The target is aspartyl-tRNA amidotransferase from the Terrabacteria group, possibly a single domain of it.

Target sequence: MTLSERINNDLKEAMKSKDSFRLSVIRMVKGAMQLAKPNPREELTDDDVITVISKQIKMRNDSIKEFEAAGRSDLVEQNKKEIEILNTYMPKQLSEEELTEIIDKVFEEVKPTSQKDMGLIMKNISPLVKGKADMSLVNKLVKERLG

Starting binder sequence: DEEELELAAVFQRLFYRLAKQFAKKAKGSKKAAEKLDEAVEIYKEFRESFNSESSKKRIQRLKALFR

A model of the two together, with the target as the first chain:
Amino acid sequence: MTLSERINNDLKEAMKSKDSFRLSVIRMVKGAMQLAKPNPREELTDDDVITVISKQIKMRNDSIKEFEAAGRSDLVEQNKKEIEILNTYMPKQLSEEELTEIIDKVFEEVKPTSQKDMGLIMKNISPLVKGKADMSLVNKLVKERLG
Amino acid sequence: DEEELELAAVFQRLFYRLAKQFAKKAKGSKKAAEKLDEAVEIYKEFRESFNSESSKKRIQRLKALFR
């Protein structure tokens, strides 16, 4: 079962159960998927869908920072609940230990020497962790090691 | 339908841009805090509605908060 098929099934189930909160989140995902298609007849791959959903999560995480600073805990909690739904479609997340092992291994293979190598090292790390880790954390850990 | 899905995506992108902008200013501006509250109410209405006509109206209401 593809991610697209699973999302379509979950939409139907949310409609049947009248779960308007979940329904709205899934509709937003499907809307973003529709806009991401190169043309209406071309289906997205699972990797494409993961990319769309990652952006949906990032948008909400960025907004949570501003809502926290404004003292809007209601908006923080609402967005966290939406992120919980979105995360159900993402691949299993790497633990910090697993992420560190991957980064260290790539550093041993690539042997970057300075911040100028940031692009090169990220090119090698990105495929191993895409959709499985917070890329802000990955960037931070890599930058610290180049440092 | 396809239009409803596209409008949902447009609405979501606009809402998060506005809400983040107004939240950033809310400490120093009662007007920004009120606009954030208004945007949040429109979002709640959007969650309960999924037809093209009401979605177009809600997008126009969000745009109006810009000035």

Every structure and outcome here is a computed prediction, not a laboratory measurement.

With Tyr16 to Met, Lys20 to Arg and Lys44 to Glu, is the binder predicted to be stronger or weaker than the reference (the best design so far, initially the starting one)? Neither, about on par. On the binder's first helix, Tyr16 hydrogen-bonds to target Arg60, Asn79 and Glu82, whereas Met keeps only a contact with target Met59. Arg20 adds target Ser63, and Glu44, on the second helix, bonds to target Gln78, perhaps compensating.

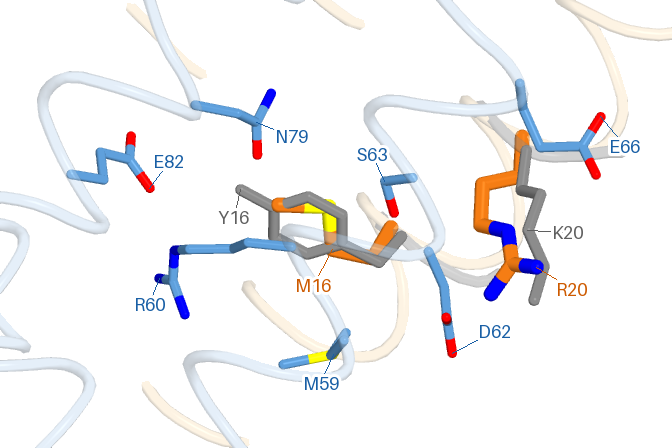
Tyr16 to Met and Lys20 to Arg near target Met59, Arg60 and Glu66, with old side chains gray, new ones orange and target residues blue. These views use one predicted model apiece and draw its polar contacts as dashes; a bond that most other predictions lack is treated as absent in the text.

Would Gln12 to Asn, Leu36 to Glu and Glu48 to Phe make a stronger or weaker candidate? Much weaker, the prediction suggests. The shorter Asn12 loses target Met59. On the second helix, Glu36 forms a salt bridge with target Arg72 but gives up Leu36's hydrophobic contact with target Leu75, while position 48 stays peripheral. Charge may be a poor substitute for nonpolar contact here.

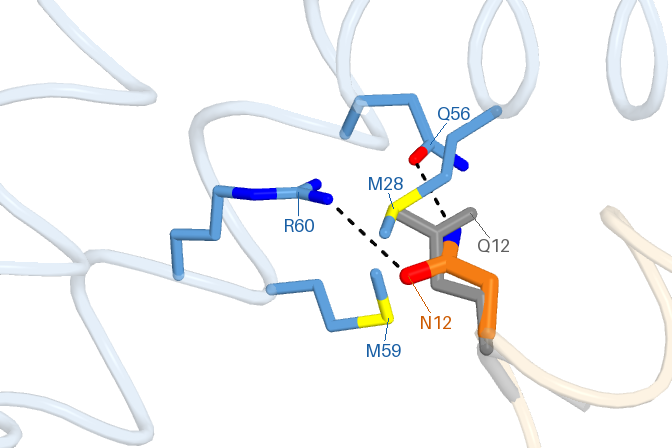
Gln12 to Asn with target Met28, Gln56, Met59 and Arg60.

Do Leu5 to Phe, Glu6 to Gln, Ala23 to Asp and Asp37 to Pro improve predicted binding? No, they make it far worse, and the binder cannot be placed reliably. Asp23 would put a negative charge beside target Glu66 and Phe67. Pro37 could distort the second helix and cannot keep Asp37's salt bridge to target Arg72.

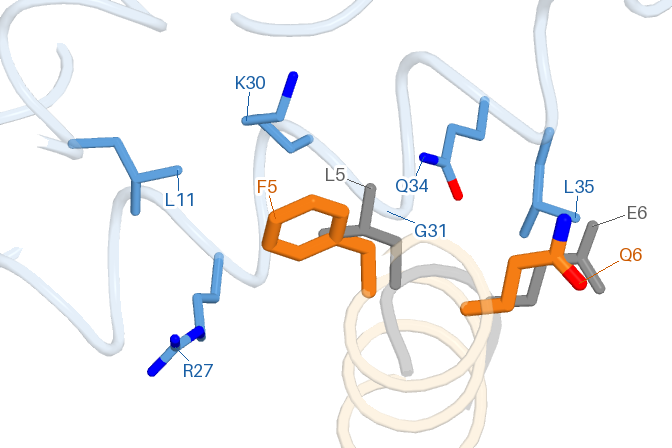
Leu5 to Phe and Glu6 to Gln near target Lys30 and Leu35.

Is predicted binding preserved with Glu6 to Gln, Leu36 to Phe, Asp37 to Thr and Tyr43 to Gly? No, it is greatly reduced. Phe36 keeps leucine's partners and adds target Phe67, but Gln6 leaves target Leu35 and Thr37 loses the salt bridge. Gly43 gives up contact with target Met28 and a hydrogen bond to target Glu82, and may also loosen the second helix.

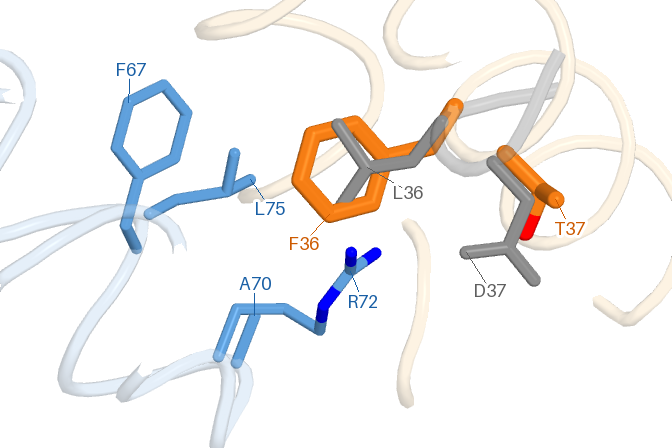
Leu36 to Phe and Asp37 to Thr with target Phe67, Arg72 and Leu75.

Is the variant with Glu6 to Met, Ala9 to Asn and Phe50 to Asp predicted to be stronger or weaker? Neither, roughly level. Positions 6 and 9 both lose target Leu35, which suggests that contact is dispensable. In the loop after the second helix, Asp50 lies against target Arg27 as the aromatic ring did.

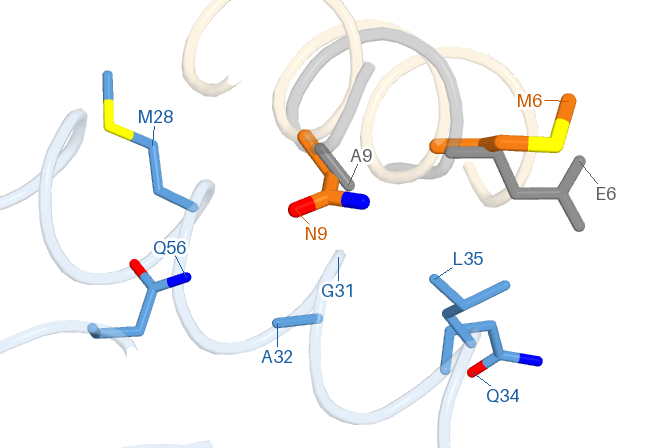
Ala9 to Asn and Glu6 to Met near target Gly31 and Leu35.

Would Lys27 to Gly, Tyr43 to Gln and Phe50 to Pro give a stronger or weaker candidate? Neither; it is modelled as equivalent. Gly27 loses a hydrogen bond to the backbone of target Ala69, and Pro50 leaves target Arg27. Gln43 exchanges tyrosine's contacts for a hydrogen bond to target Gln78, so the ring appears replaceable.

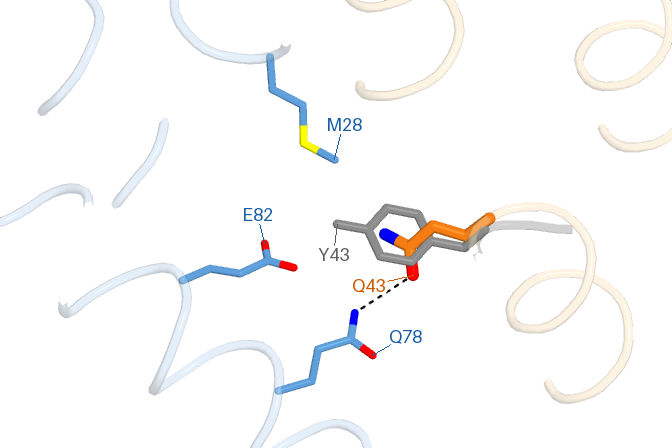
Tyr43 to Gln with target Met28, Gln78 and Glu82.

Does predicted binding improve with Glu6 to Phe, Gln12 to Met, Tyr16 to Met and Arg47 to Leu? No, it worsens. Phe6 still meets target Leu35, but Met12 loses the hydrogen bond to target Gln56. On the second helix, Leu47 cannot supply arginine's salt bridge to target Glu82. Since Met16 was tolerated earlier, these added polar losses are plausible causes.

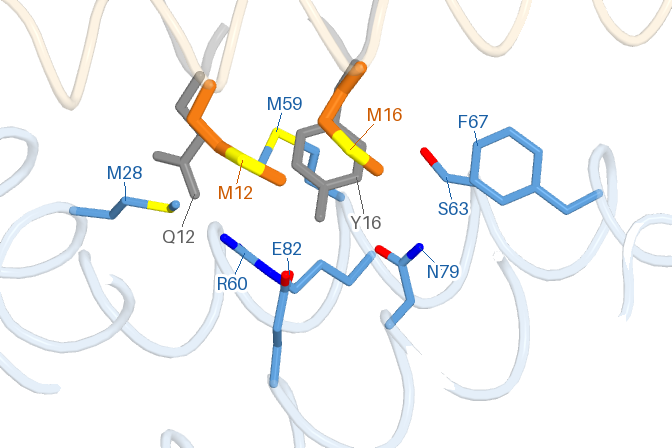
Tyr16 to Met and Gln12 to Met near target Met28, Met59 and Arg60.

Is predicted binding preserved after Leu5 to Phe, Ala19 to Ile, Lys24 to Tyr and Leu36 to Asp? No, it falls sharply, and no dependable complex emerges. Ile19 may crowd target Phe67, where alanine fitted, and Asp36 removes a hydrophobic partner for target Leu75. Neither explanation can be checked against contacts.

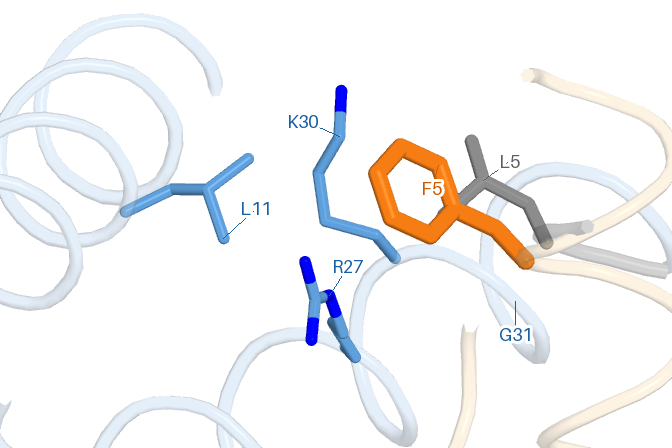
Leu5 to Phe near target Arg27, Lys30 and Gly31.

Do Tyr16 to Met, Lys27 to Arg, Arg47 to Lys and Glu48 to Phe yield a stronger or weaker predicted binder? Weaker. Met16 again lacks tyrosine's hydrogen bonds, and Arg27 only grazes target Ala69. Lys47 keeps the charge yet loses the bonds to target Gln78 and Glu82, hinting that arginine's reach and shape matter.

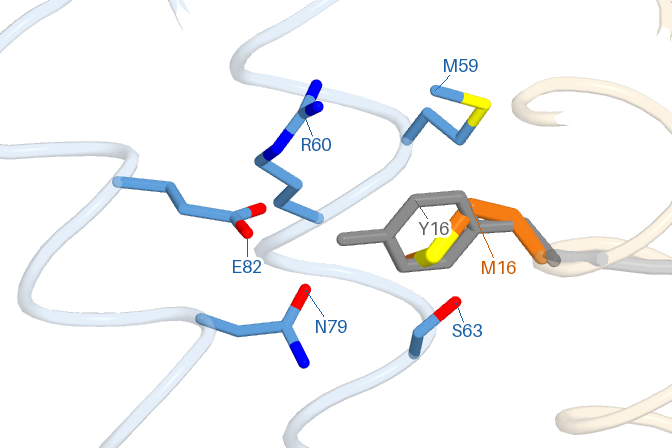
Tyr16 to Met with target Met59, Arg60, Asn79 and Glu82.

Would Tyr16 to Arg, Lys20 to Arg and Lys24 to Arg make a stronger or weaker candidate? Neither, by prediction. Along the first helix, Arg16 forms a salt bridge with target Glu82, and Arg24 with target Glu66. However, Arg16 sits near the like-charged target Arg60, and binder Arg47 loses its own bridge to that same Glu82, so gains and losses may cancel.

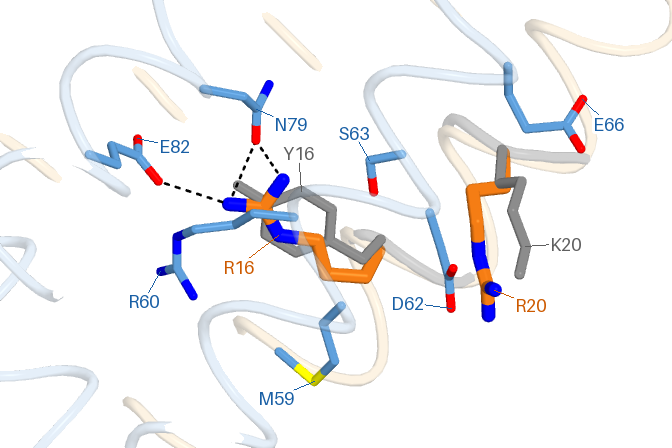
Tyr16 to Arg and Lys20 to Arg near target Arg60, Glu66 and Glu82.

Do Ala8 to Tyr, Lys24 to Arg and Phe50 to Leu improve predicted binding? No, they are roughly neutral. Tyr8, on the first helix, settles against target Arg27 while position 50 withdraws from it. Arg24 again pairs with target Glu66, without evident net benefit.

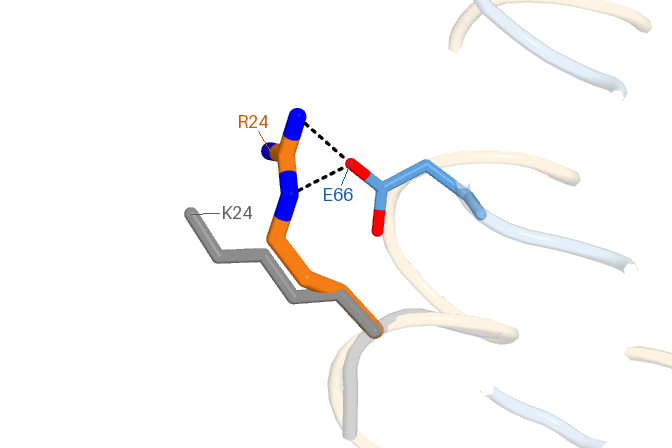
Lys24 to Arg with target Glu66.

Is predicted binding preserved with Leu5 to Glu, Phe11 to Leu, Phe22 to Leu and Ile59 to Met? Yes, essentially. Glu5 rests against target Lys30 as leucine did. The other replacements, on the first and third helices, stay hydrophobic and lie outside the interface.

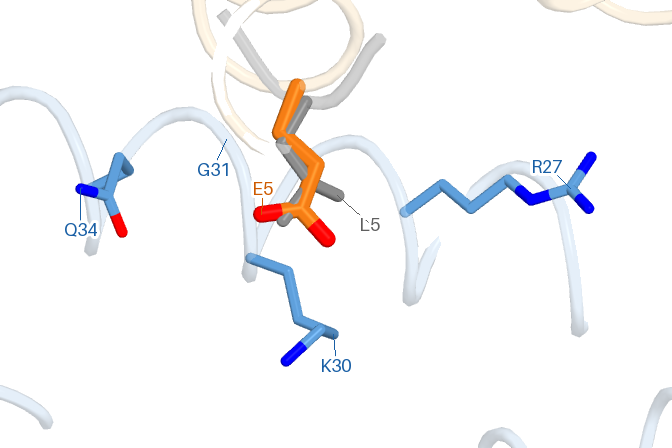
Leu5 to Glu near target Arg27 and Lys30.

Is the variant with Lys20 to Arg, Leu36 to Arg and Glu48 to Lys predicted to be stronger or weaker? Far weaker, with no trustworthy binding arrangement. Arg20 was tolerated before, so suspicion falls on the other replacements, especially Arg36, which would face the positively charged target Arg72.

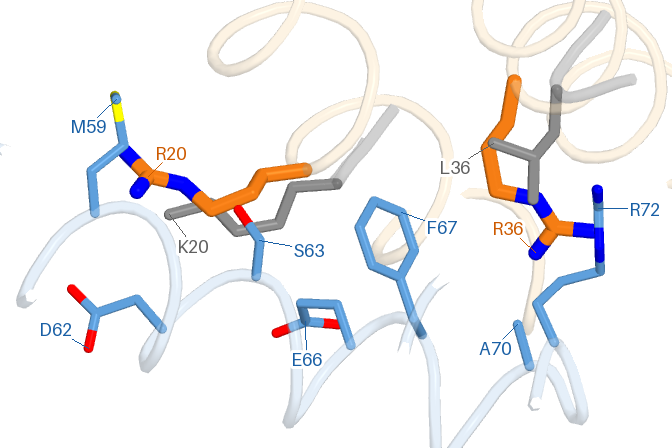
Lys20 to Arg and Leu36 to Arg near target Glu66, Phe67 and Arg72.

Would Leu5 to Val, Ala19 to Arg, Phe46 to Tyr and Glu48 to Asp give a stronger or weaker candidate? Much weaker, as modelled. Val5 keeps target Lys30 and adds Gln34. The bulky Arg19 bonds to target Asn79 while binder Tyr16 loses that bond, which suggests crowding. On the second helix, Tyr46 merely brushes target Met28, where phenylalanine sat firmly.

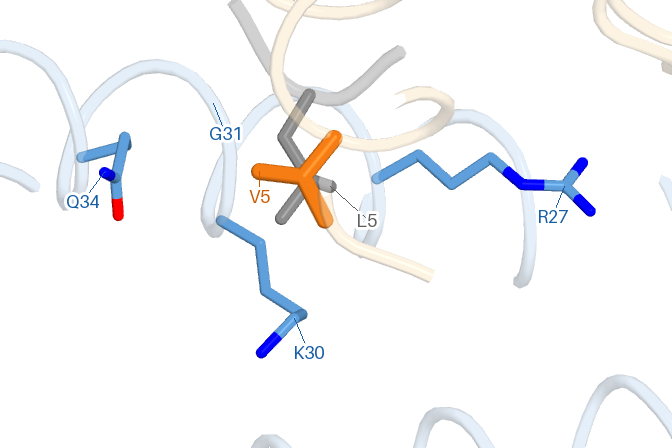
Leu5 to Val with target Lys30, Gly31 and Gln34.

Do Glu6 to Val, Ala26 to Ser and Lys44 to Glu improve predicted binding? Yes, and this variant becomes the reference. Val6 offers target Leu35 a nonpolar neighbour in place of a charged one. Ser26 and Glu44 only skim target Ala70 and Gln78, while binder Glu2 gains a hydrogen bond to target Gln34. These modest shifts do not single out a cause.

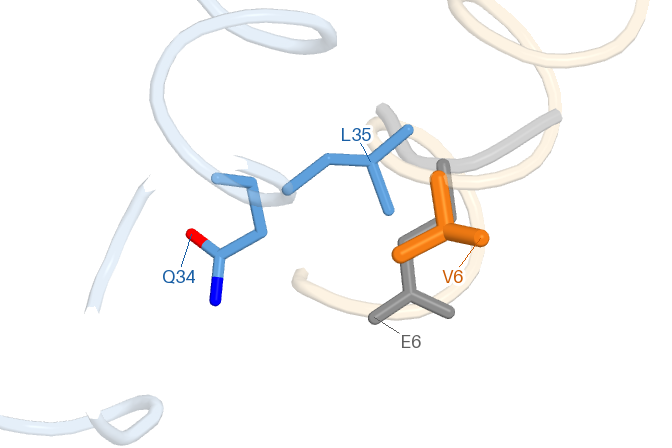
Glu6 to Val with target Gln34 and Leu35.

Is the new reference's predicted binding preserved with Lys24 to Glu, Leu36 to Val, Tyr43 to Arg and Glu48 to Asp? No, it is greatly reduced. Glu24 brings a like charge close to target Glu66, and the shorter Val36 hardly reaches target Arg72 and Leu75. Arg43 forms a salt bridge with target Glu82, but both it and binder Phe46 lose target Met28.

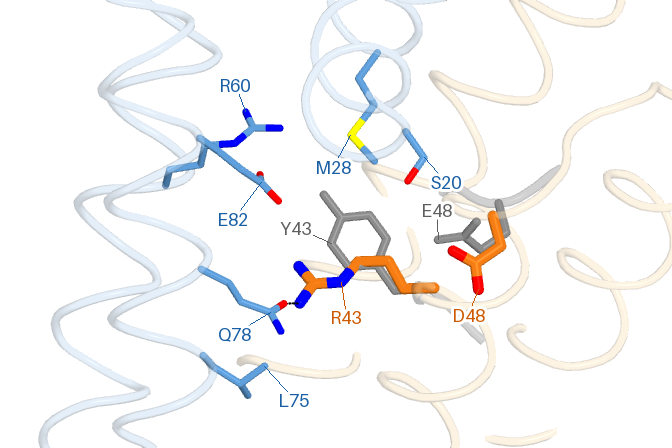
Tyr43 to Arg and Glu48 to Asp near target Ser20, Met28 and Glu82.

Do Leu5 to Val, Lys20 to Arg, Phe50 to Gly and Arg58 to Leu yield a stronger or weaker predicted binder? Stronger, and all are carried forward. Val5 adds target Gly31, while Arg20 adds target Asp62 and a salt bridge to Glu66, suiting this acidic patch. Gly50 leaves target Arg27, which now pairs with binder Glu4, and Leu58 on the third helix stays clear of the target. Val5 and Arg20 both appeared in unimproved variants, so the credit belongs to the combination.

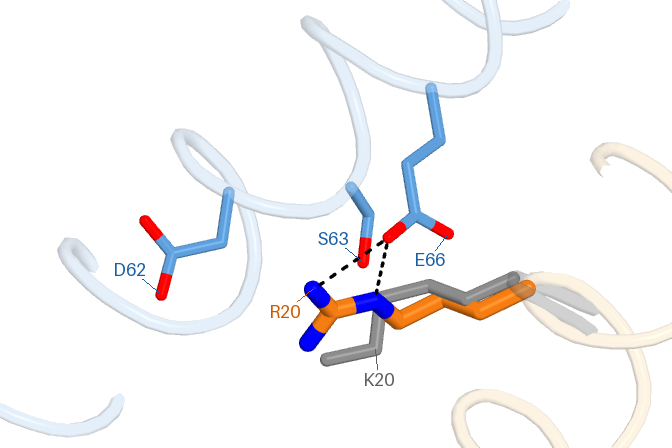
Lys20 to Arg with target Asp62, Ser63 and Glu66.

This last reference is the best design overall. It has a confidently modelled interface and is predicted to bind far better than the start, carrying Val5, Val6, Arg20, Ser26, Glu44, Gly50 and Leu58.

Final binder sequence: DEEEVVLAAVFQRLFYRLARQFAKKSKGSKKAAEKLDEAVEIYEEFRESGNSESSKKLIQRLKALFR

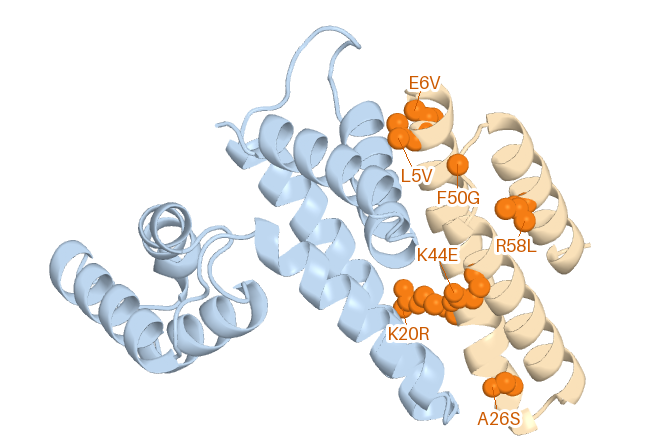
The final complex, with the target pale blue, the binder pale orange and side chains that differ from the start as orange spheres.

What does this target want? Because replacements always came in groups, each preference is an inference. On the binder's first helix, the predictions favor compact nonpolar residues at 5 and 6 near target Lys30, Gly31 and Gln34, glutamine at 12 to reach target Gln56 and Met59, small alanines at 19 and 23 against target Phe67, and positive side chains at 20 and 24 beside target Glu66. Tyr16 lies across target Met59, Ser63 and Asn79, though it can be replaced.

On the second helix, they favor Leu36 and Val40 against target Leu75, Asp37 paired with target Arg72, aromatic rings at 43 and 46 over target Met28, and Arg47 bridging to target Glu82. Glu48, finally hydrogen-bonded to target Ser20, is worth keeping, since every variant that changed it fared worse, whereas loop position 50 is permissive. The predictions discourage bulk at 19, acidic residues facing target Glu66, proline or glycine within the second helix, and replacing Leu36, a change that always accompanied a large predicted loss.